# Fitting a minibinder to an HTH domain-containing protein

This site asks a binder to cover greasy side chains while accommodating the charges and backbone polar groups scattered among them. The target, an HTH domain-containing protein from Thermosulfurimonas, presents a mix of helices, strands and loops to an 87-residue helical minibinder. All structures and outcomes here come from computation, with no experimental measurement.

Target sequence: MKVKTVKVEIKSLEDTLAEARSVMEAVIKGKAVKPKGHAVVFPNWRTMRKVLSERRLELLKAVRKHRPASVYELARILNRNLRSVQQDVKVLSELGFLELEKNPQGKRDRLTPKVDYDKVVLEVAL

Starting binder: GKKKRKKLLKEFEQYLKAFGITKKERRRAIRQALINYDASDDDDDDDEEKFQKYALQAFSIFVFSNVKKFTPKQKKLLKKFKEKYFQ

Modelled complex:
């Protein structure tokens, strides 16, 4: 059975673009190129820390552990300000670390956060 | 400035669309470029070259993680893209 993971990679802009050039050349020449697995890539450690903060990682853990029905419930579980939690949920969702599932509730949909993977795997290019 | 960055993102989104990247994934590519650019230090005087590199990074990641096989038309398009941005 597959263990679901989300890969995070720290790789400089220079190295990422050099790899991209090499892959493009191989594709253009008709060489077989295996698709890379999807990863969230940061150009350096400092950028990764700003975006994937300890607070945001704790939020992901809480979603997986407690399976809150809404972002509001998540904020209460975390004992955090709702607006701050909404901002974190927005950033994480936009990067693909978290999915938002619509559930009808009265006149408007309730958004349920979902984390359906087991591990975040960090790779750092040296 | 901001108008040039929006124009570049619109152009890159059109490339992503031509490679068959879904609307959801195109939005993620754009957001990744913006998030990484905004989180970087702002010491560079001319941010447009820096922004272009972040946009190219995101484009490359999303194209090469989502496209398993390139059609002949897509290979020609990739060659044009490479010549414009990687030469």
């Amino acid at each position: 059975m597959k263990v679901k993971t989300v890969k995070v990679e720290i790789k400089s802009l220079e190295d990422t673009l050099a790899e991209a050039r090499s892959v493009m050349e191989a594709v253009i020449k008709g060489k077989a190129v295996k698709p890379k697995g999807h990863a969230v890539v940061f150009p350096n450690w400092r950028t990764m820390r700003k975006v994937l903060s300890e607070r945001r990682l704790e939020l992901l853990k809480a979603v997986r552990k407690h399976r809150p029905a809404s972002v509001y419930e998540l904020a209460r579980i975390l004992n955090r300000n709702l607006r701050s939690v909404q901002q974190d949920v927005k950033v994480l969702s936009e990067l693909g670390f978290l999915e938002l599932e619509k559930n009808p509730q009265g006149k408007r949909d309730r958004l349920t956060p979902k984390v359906d993977y087991d591990k975040v795997v960090l790779e750092v290019a040296l | 400035g901001k108008k040039k960055r929006k124009k570049l993102l619109k152009e890159f989104e059109q490339y992503l669309k031509a490679f068959g990247i879904t609307k959801k994934e195109r939005r993620r590519a754009i957001r990744q470029a913006l998030i990484n650019y905004d989180a970087s230090d702002d010491d560079d005087d001319d941010d447009e070259e820096k922004f272009q590199k972040y946009a190219l990074q995101a484009f490359s990641i999303f194209v090469f993680s989502n496209v398993k096989k390139f059609t002949p038309k897509q290979k020609k398009l990739l060659k044009k893209f490479k010549e414009k941005y990687f030469q």

Every swap is in the binder, and each variant is compared with the parent, the best design so far.

## Around the target's Met24 helix

Q: What happens with Lys75 to Phe and Phe86 to Asn?

A: Predicted binding is far weaker. Phe75 gains packing on target Met24, Val27 and Ile28. However, Phe86 covers target Leu17, Ala20, Arg21 and Met24, whereas polar Asn only grazes Leu17. Uncovering that largely greasy patch probably outweighs the gain.

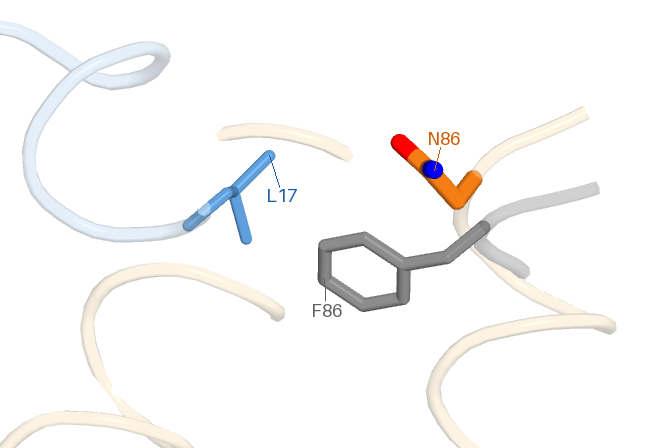
Phe86 to Asn near target Leu17, with the old binder laid onto the new pose, the old side chain gray, the new one orange and target residues blue. Throughout, dashed lines are the polar contacts of just the one model drawn; the text counts only contacts that most of the models share.

Q: How does Gln32 to Val fare alongside Phe64 to Val?

A: The variant is predicted to bind more weakly. Val32 cannot make glutamine's hydrogen bond to the target Val41 backbone. Val64 still meets target Val23 and Met24 but loses a backbone hydrogen bond with target Lys36. Either loss could contribute.

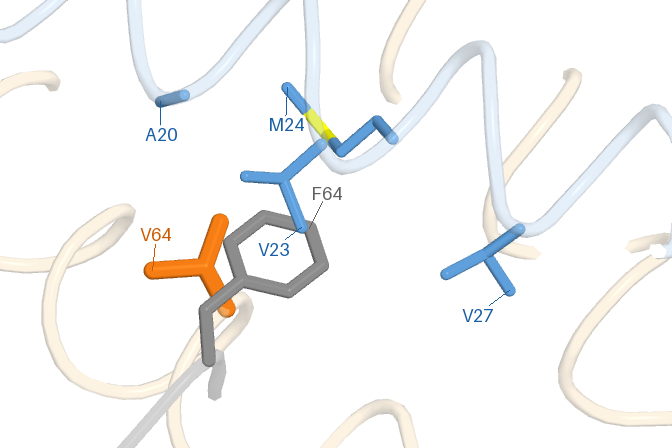
Phe64 to Val beside target Ala20, Val23, Met24 and Val27.

Q: What about Lys53 to Arg with Ser65 to Thr?

A: Predicted binding is about the same. Arg53 keeps the positive charge and adds target Leu13 to the Leu17 contact. Thr65 rests on target His38 without serine's hydrogen bond, which seems dispensable.

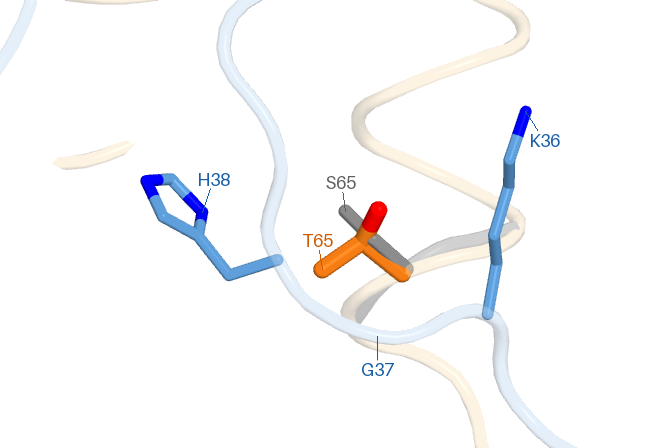
Ser65 to Thr beside target Lys36, Gly37 and His38.

Q: What follows from Ser65 to Gly and Phe86 to Leu?

A: Predicted binding holds steady. Gly65 trades contact with target His38 for a backbone hydrogen bond to target Gly37. Leu86 still covers target Leu17 and Met24, suggesting that a smaller hydrophobic side chain suffices here.

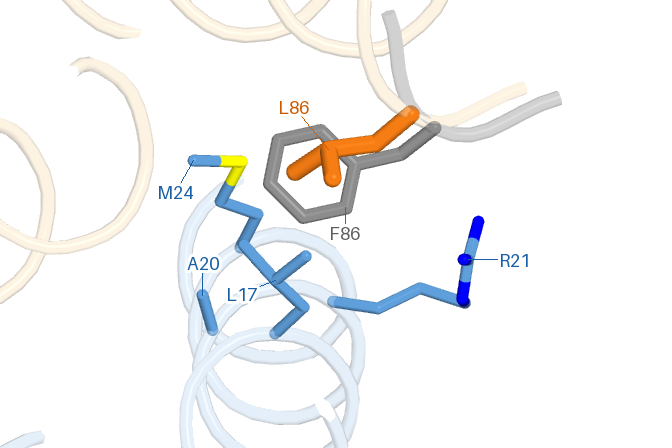
Phe86 to Leu beside target Leu17, Ala20, Arg21 and Met24.

Q: What is the effect of Arg31 to Glu with Lys82 to Phe?

A: There is little change in predicted binding. Glu31 turns a salt bridge with target Glu94 into a meeting of like charges. Phe82 gives up a salt bridge to target Glu25, but removes a positive charge near target Arg21 and packs on Arg21 and Ile28. These effects may cancel. The parent remains the starting design.

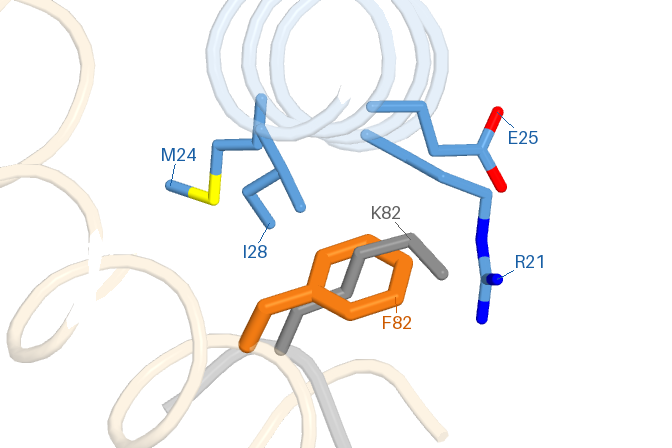
Lys82 to Phe beside target Arg21, Met24, Glu25 and Ile28.

Q: How do Phe64 to Leu and Phe70 to Asn turn out?

A: Predicted binding weakens. Leu64 keeps the backbone bond to target Lys36 but shifts from target Met24 toward Glu19 and Ala20. Asn70 hardly reaches target Val27, which the phenylalanine covers. Reduced hydrophobic burial is a plausible cause.

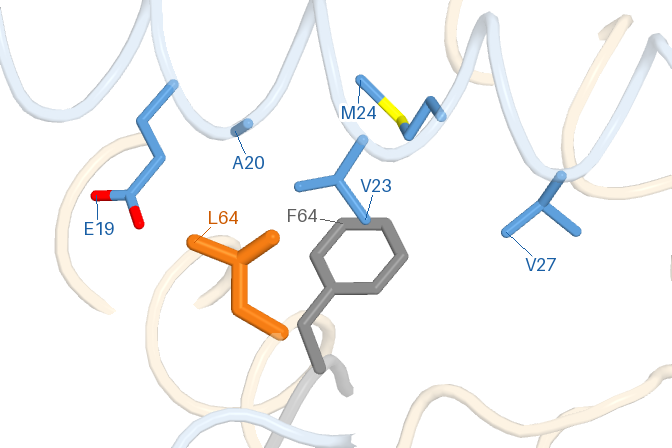
Phe64 to Leu beside target Glu19, Ala20, Val23, Met24 and Val27.

## The target's strands and loops

Q: What comes of Gln32 to Asp with Asp41 to Gln?

A: Predicted binding stays level. Asp32 loses the hydrogen bond to target Val41, and Gln41 loses salt bridges to target Arg46 and Lys50. Such polar links may be worth little because water competes for them, though small gains elsewhere could compensate.

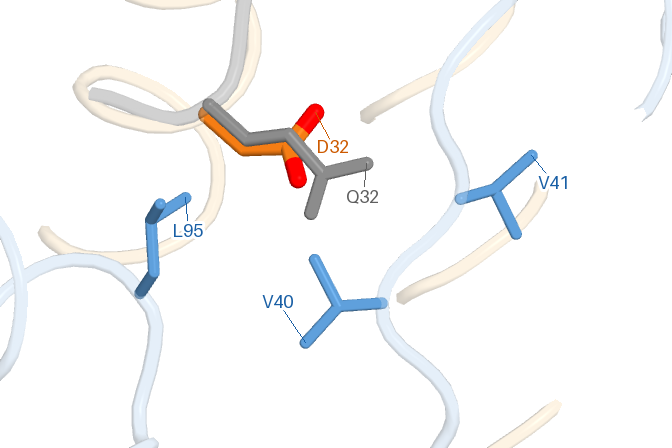
Gln32 to Asp near target Val40, Val41 and Leu95.

Q: And Phe62 to Leu with Lys68 to Glu?

A: The result is weaker predicted binding. Leu62 has no stable contact where phenylalanine rests on target His38. Glu68 touches target Pro35 as lysine does, but reverses the charge. Either the lost ring or the new charge might be responsible.

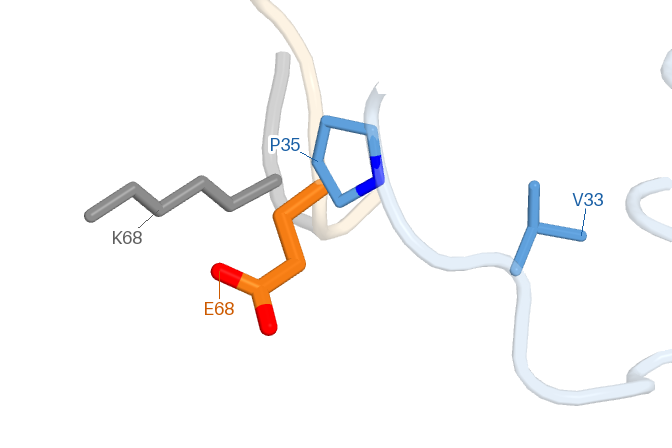
Lys68 to Glu near target Val33 and Pro35.

Q: What do Tyr54 to Lys and Gln57 to Asn do?

A: Predicted binding becomes much weaker. Lys54 keeps target Leu13 but loses Pro43, while the shorter Asn57 still touches target Leu13 and Thr16. The contact changes are modest for such a drop; placing a charge against greasy Leu13 may be the larger cost.

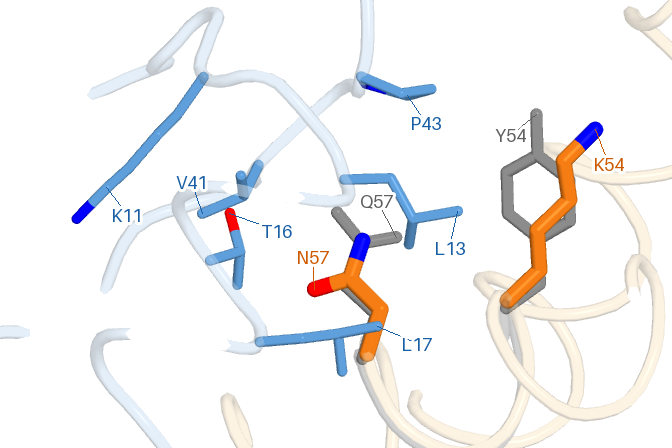
Gln57 to Asn and Tyr54 to Lys among target Lys11, Leu13, Thr16, Leu17, Val41 and Pro43.

## The binder's third helix

Q: How does Ser60 to Tyr perform with Lys82 to Leu?

A: Predicted binding is stronger, and this variant becomes the parent. Ser60 scarcely reaches the target, whereas Tyr60 packs against target Thr16, Glu19, Ala20, Val23, Met24 and Lys36 and hydrogen-bonds to Glu19. Leu82 packs on target Arg21, Met24 and Glu25, shedding both lysine's repulsion and its salt bridge. Filling the space at position 60 looks important, but the swaps arrive together.

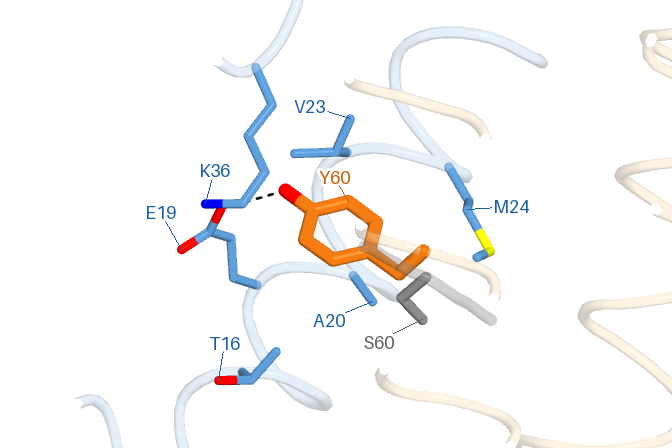
Ser60 to Tyr among target Thr16, Glu19, Ala20, Val23, Met24 and Lys36.

Q: What happens with Leu56 to Phe and Ile61 to Leu?

A: This pair is predicted to bind more weakly. Phe56 gains packing on target Leu17 and Met24, and Leu61 adds target Lys36 to the Val41 contact. Elsewhere, binder Tyr54 leaves target Pro43 and binder Phe81 leaves Met24, so the new bulk may unsettle the fit.

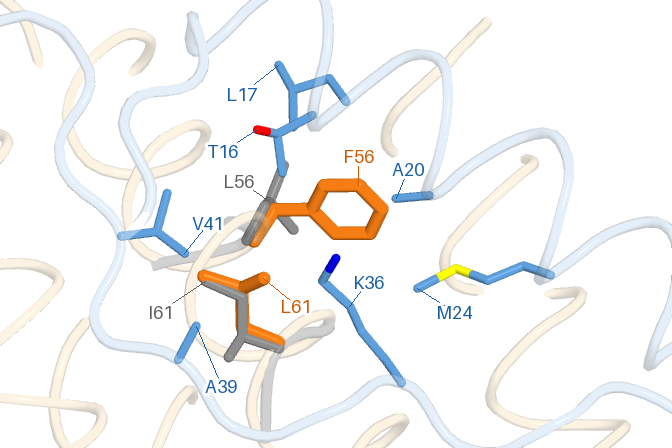
Ile61 to Leu and Leu56 to Phe near target Leu17, Met24, Lys36 and Val41.

Q: What about Leu56 to Trp with Phe59 to Val?

A: Predicted binding is weaker than the parent's. Trp56 packs on target Leu17, but Val59 falls short of target Met24, and binder Phe86 also loses Met24. Poorer coverage of that methionine, or crowding by the large ring, could explain it.

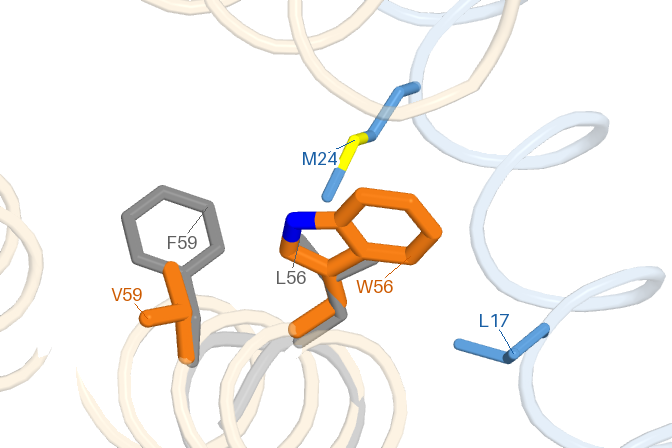
Leu56 to Trp and Phe59 to Val beside target Leu17 and Met24.

Q: What results from Tyr60 to Gly and Ser65 to Asn?

A: Predicted binding is far weaker. Gly60 only brushes target Ala20, emptying the space tyrosine fills, and glycine also tends to destabilize helices. Asn65 touches target Gly37 and His38 but loses a hydrogen bond to the Gly37 backbone. Since position 65 tolerates earlier swaps, losing the ring is the likelier cause.

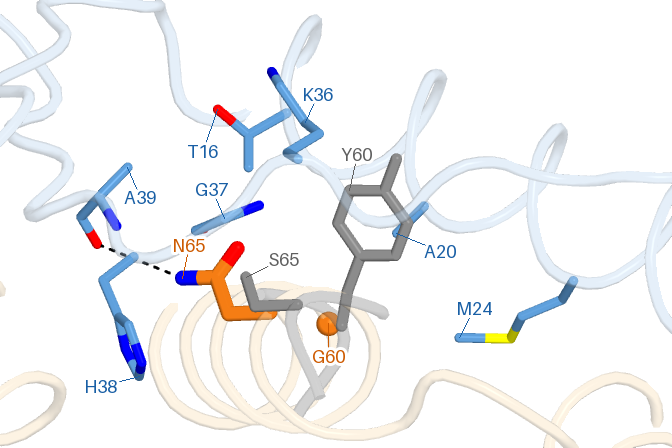
Tyr60 to Gly and Ser65 to Asn near target Thr16, Ala20, Met24, Gly37 and His38.

## The acidic edge and neighbouring patches

Q: How do Arg28 to His and Lys53 to Thr fare?

A: Together they weaken predicted binding. His28 touches target Glu94 but gives up arginine's salt bridge to target Glu99 and its packing on Gly96. Thr53 retains target Leu13 and Leu17, so the lost salt bridge is the more visible suspect.

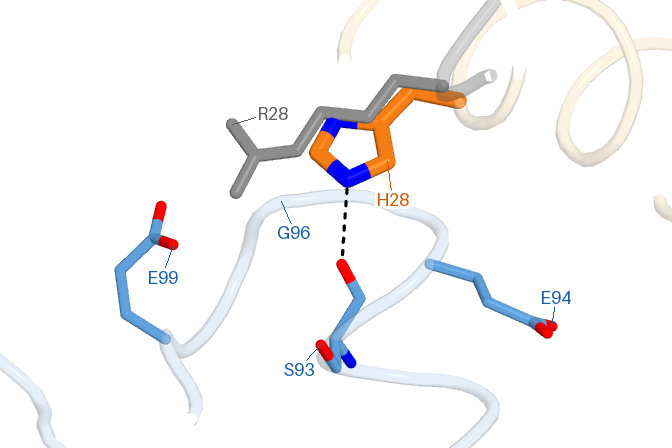
Arg28 to His near target Ser93, Glu94, Gly96 and Glu99.

Q: What is the outcome of Phe64 to Arg with Leu82 to Val?

A: Predicted binding is essentially unchanged. Arg64 leaves target Val23 and Met24 and forms salt bridges with target Glu9 and Glu19, despite the like charge of nearby Lys36. These may repay the lost packing. Val82 keeps target Met24 and exchanges Arg21 and Glu25 for Ile28.

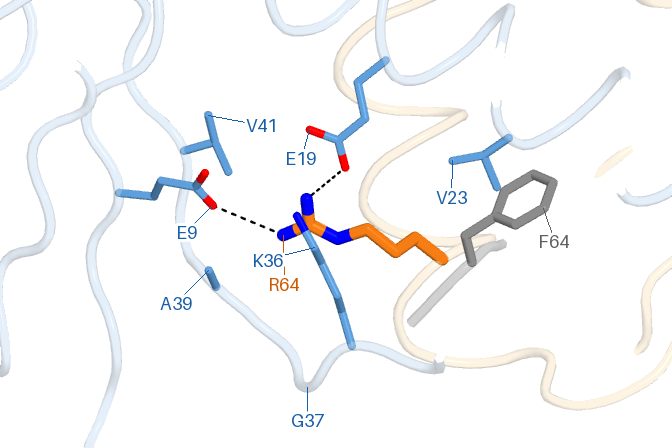
Phe64 to Arg near target Glu9, Glu19, Val23 and Lys36.

Q: And Asn36 to His with Ile61 to Leu?

A: Predicted binding matches the parent's closely. His36 preserves the hydrogen bond to the target Val41 backbone and packs on Phe42 instead of Pro43. Leu61 again reaches target Lys36 and Val41. Its tolerance here points toward Phe56 as the trouble in their earlier pairing.

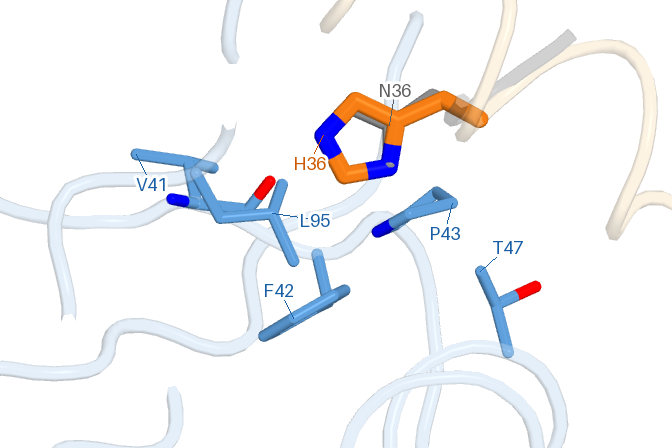
Asn36 to His near target Val41, Phe42, Pro43, Thr47 and Leu95.

Q: What do Lys24 to Arg and Tyr54 to Ile bring?

A: They leave predicted binding about where it is. Arg24 keeps the salt bridge to target Glu99. Ile54 holds target Leu13 and loses Pro43, just as Lys54 does, which suggests that an uncharged, greasy side chain matters more here than the Pro43 contact.

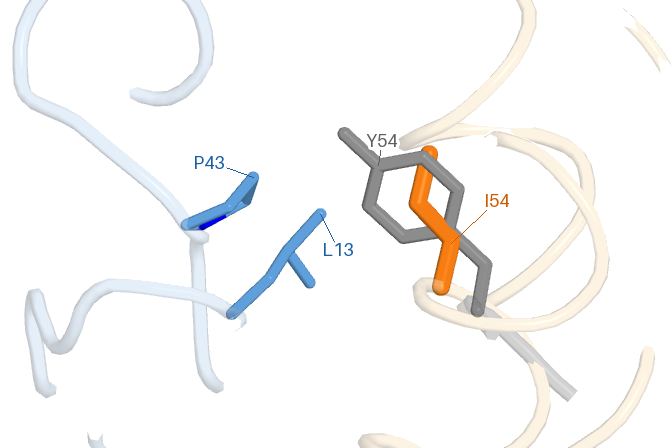
Tyr54 to Ile beside target Leu13 and Pro43.

Q: What happens with Arg31 to Phe and Ala39 to Asn?

A: Stronger binding is predicted, making this the new parent. Arg31 packs only on target Glu94, while Phe31 also covers hydrophobic Val91 and Leu95. Asn39 meets target Lys50 and Val51 where alanine touches Thr47. Binder Arg27 also gains a salt bridge to Glu94. Added burial with charge pairing alongside probably helps, though neither swap is tested alone.

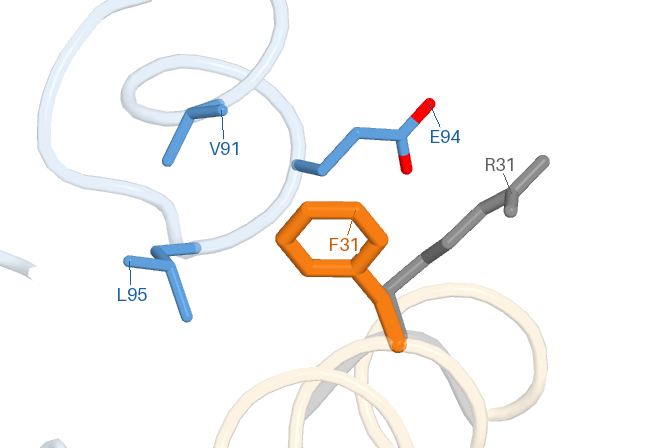
Arg31 to Phe beside target Val91, Glu94 and Leu95.

Q: How does Tyr60 to Phe fare with Lys79 to Arg?

A: Predicted binding barely moves, so the parent stays. Phe60 loses target Thr16 and the hydrogen bond to Glu19 but keeps the remaining packing, implying that the ring matters more than its hydroxyl. Arg79 touches target Ile28 as lysine does.

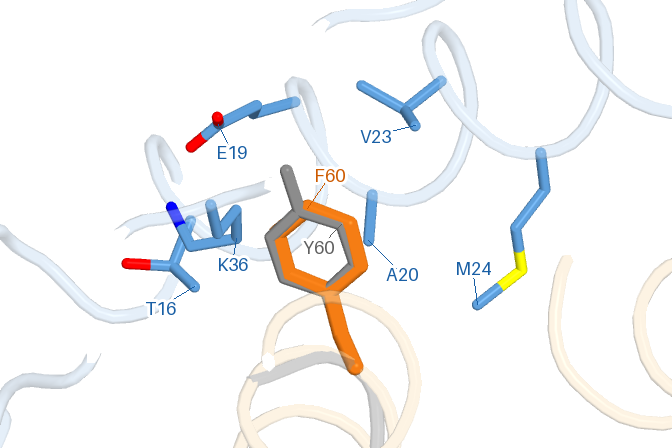
Tyr60 to Phe among target Thr16, Glu19, Ala20, Val23, Met24 and Lys36.

## What the target wants

The best design carries Ser60 to Tyr, Lys82 to Leu, Arg31 to Phe and Ala39 to Asn. It is predicted to bind more strongly than the start, with a confidently modelled interface.

Final binder: GKKKRKKLLKEFEQYLKAFGITKKERRRAIFQALINYDNSDDDDDDDEEKFQKYALQAFYIFVFSNVKKFTPKQKKLLKKFLEKYFQ

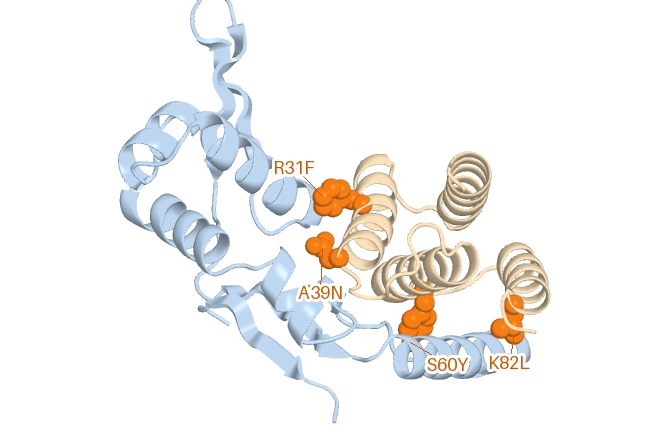
The final complex, with the target pale blue, the binder pale orange and side chains that differ from the start as orange spheres.

The predictions favor broad hydrophobic coverage of the target helix running from Leu13 to Ile28. That means an aromatic ring at binder position 60, greasy side chains at 54 and 86, and probably the phenylalanines at 59 and 70. Binder position 82 accepts leucine or valine, and 64 suits phenylalanine or an arginine that reaches the target's glutamates.

Across the site, the models favor binder Phe31 over target Val91 and Leu95, paired with Asn39 near Val51, and positive side chains at binder 24 and 28 facing target Glu99. With every swap made in a pair, the individual assignments remain inferences. The predictions argue against emptying position 60, putting a charge at 54 or a small polar residue at 70 or 86, and forcing large rings into 56.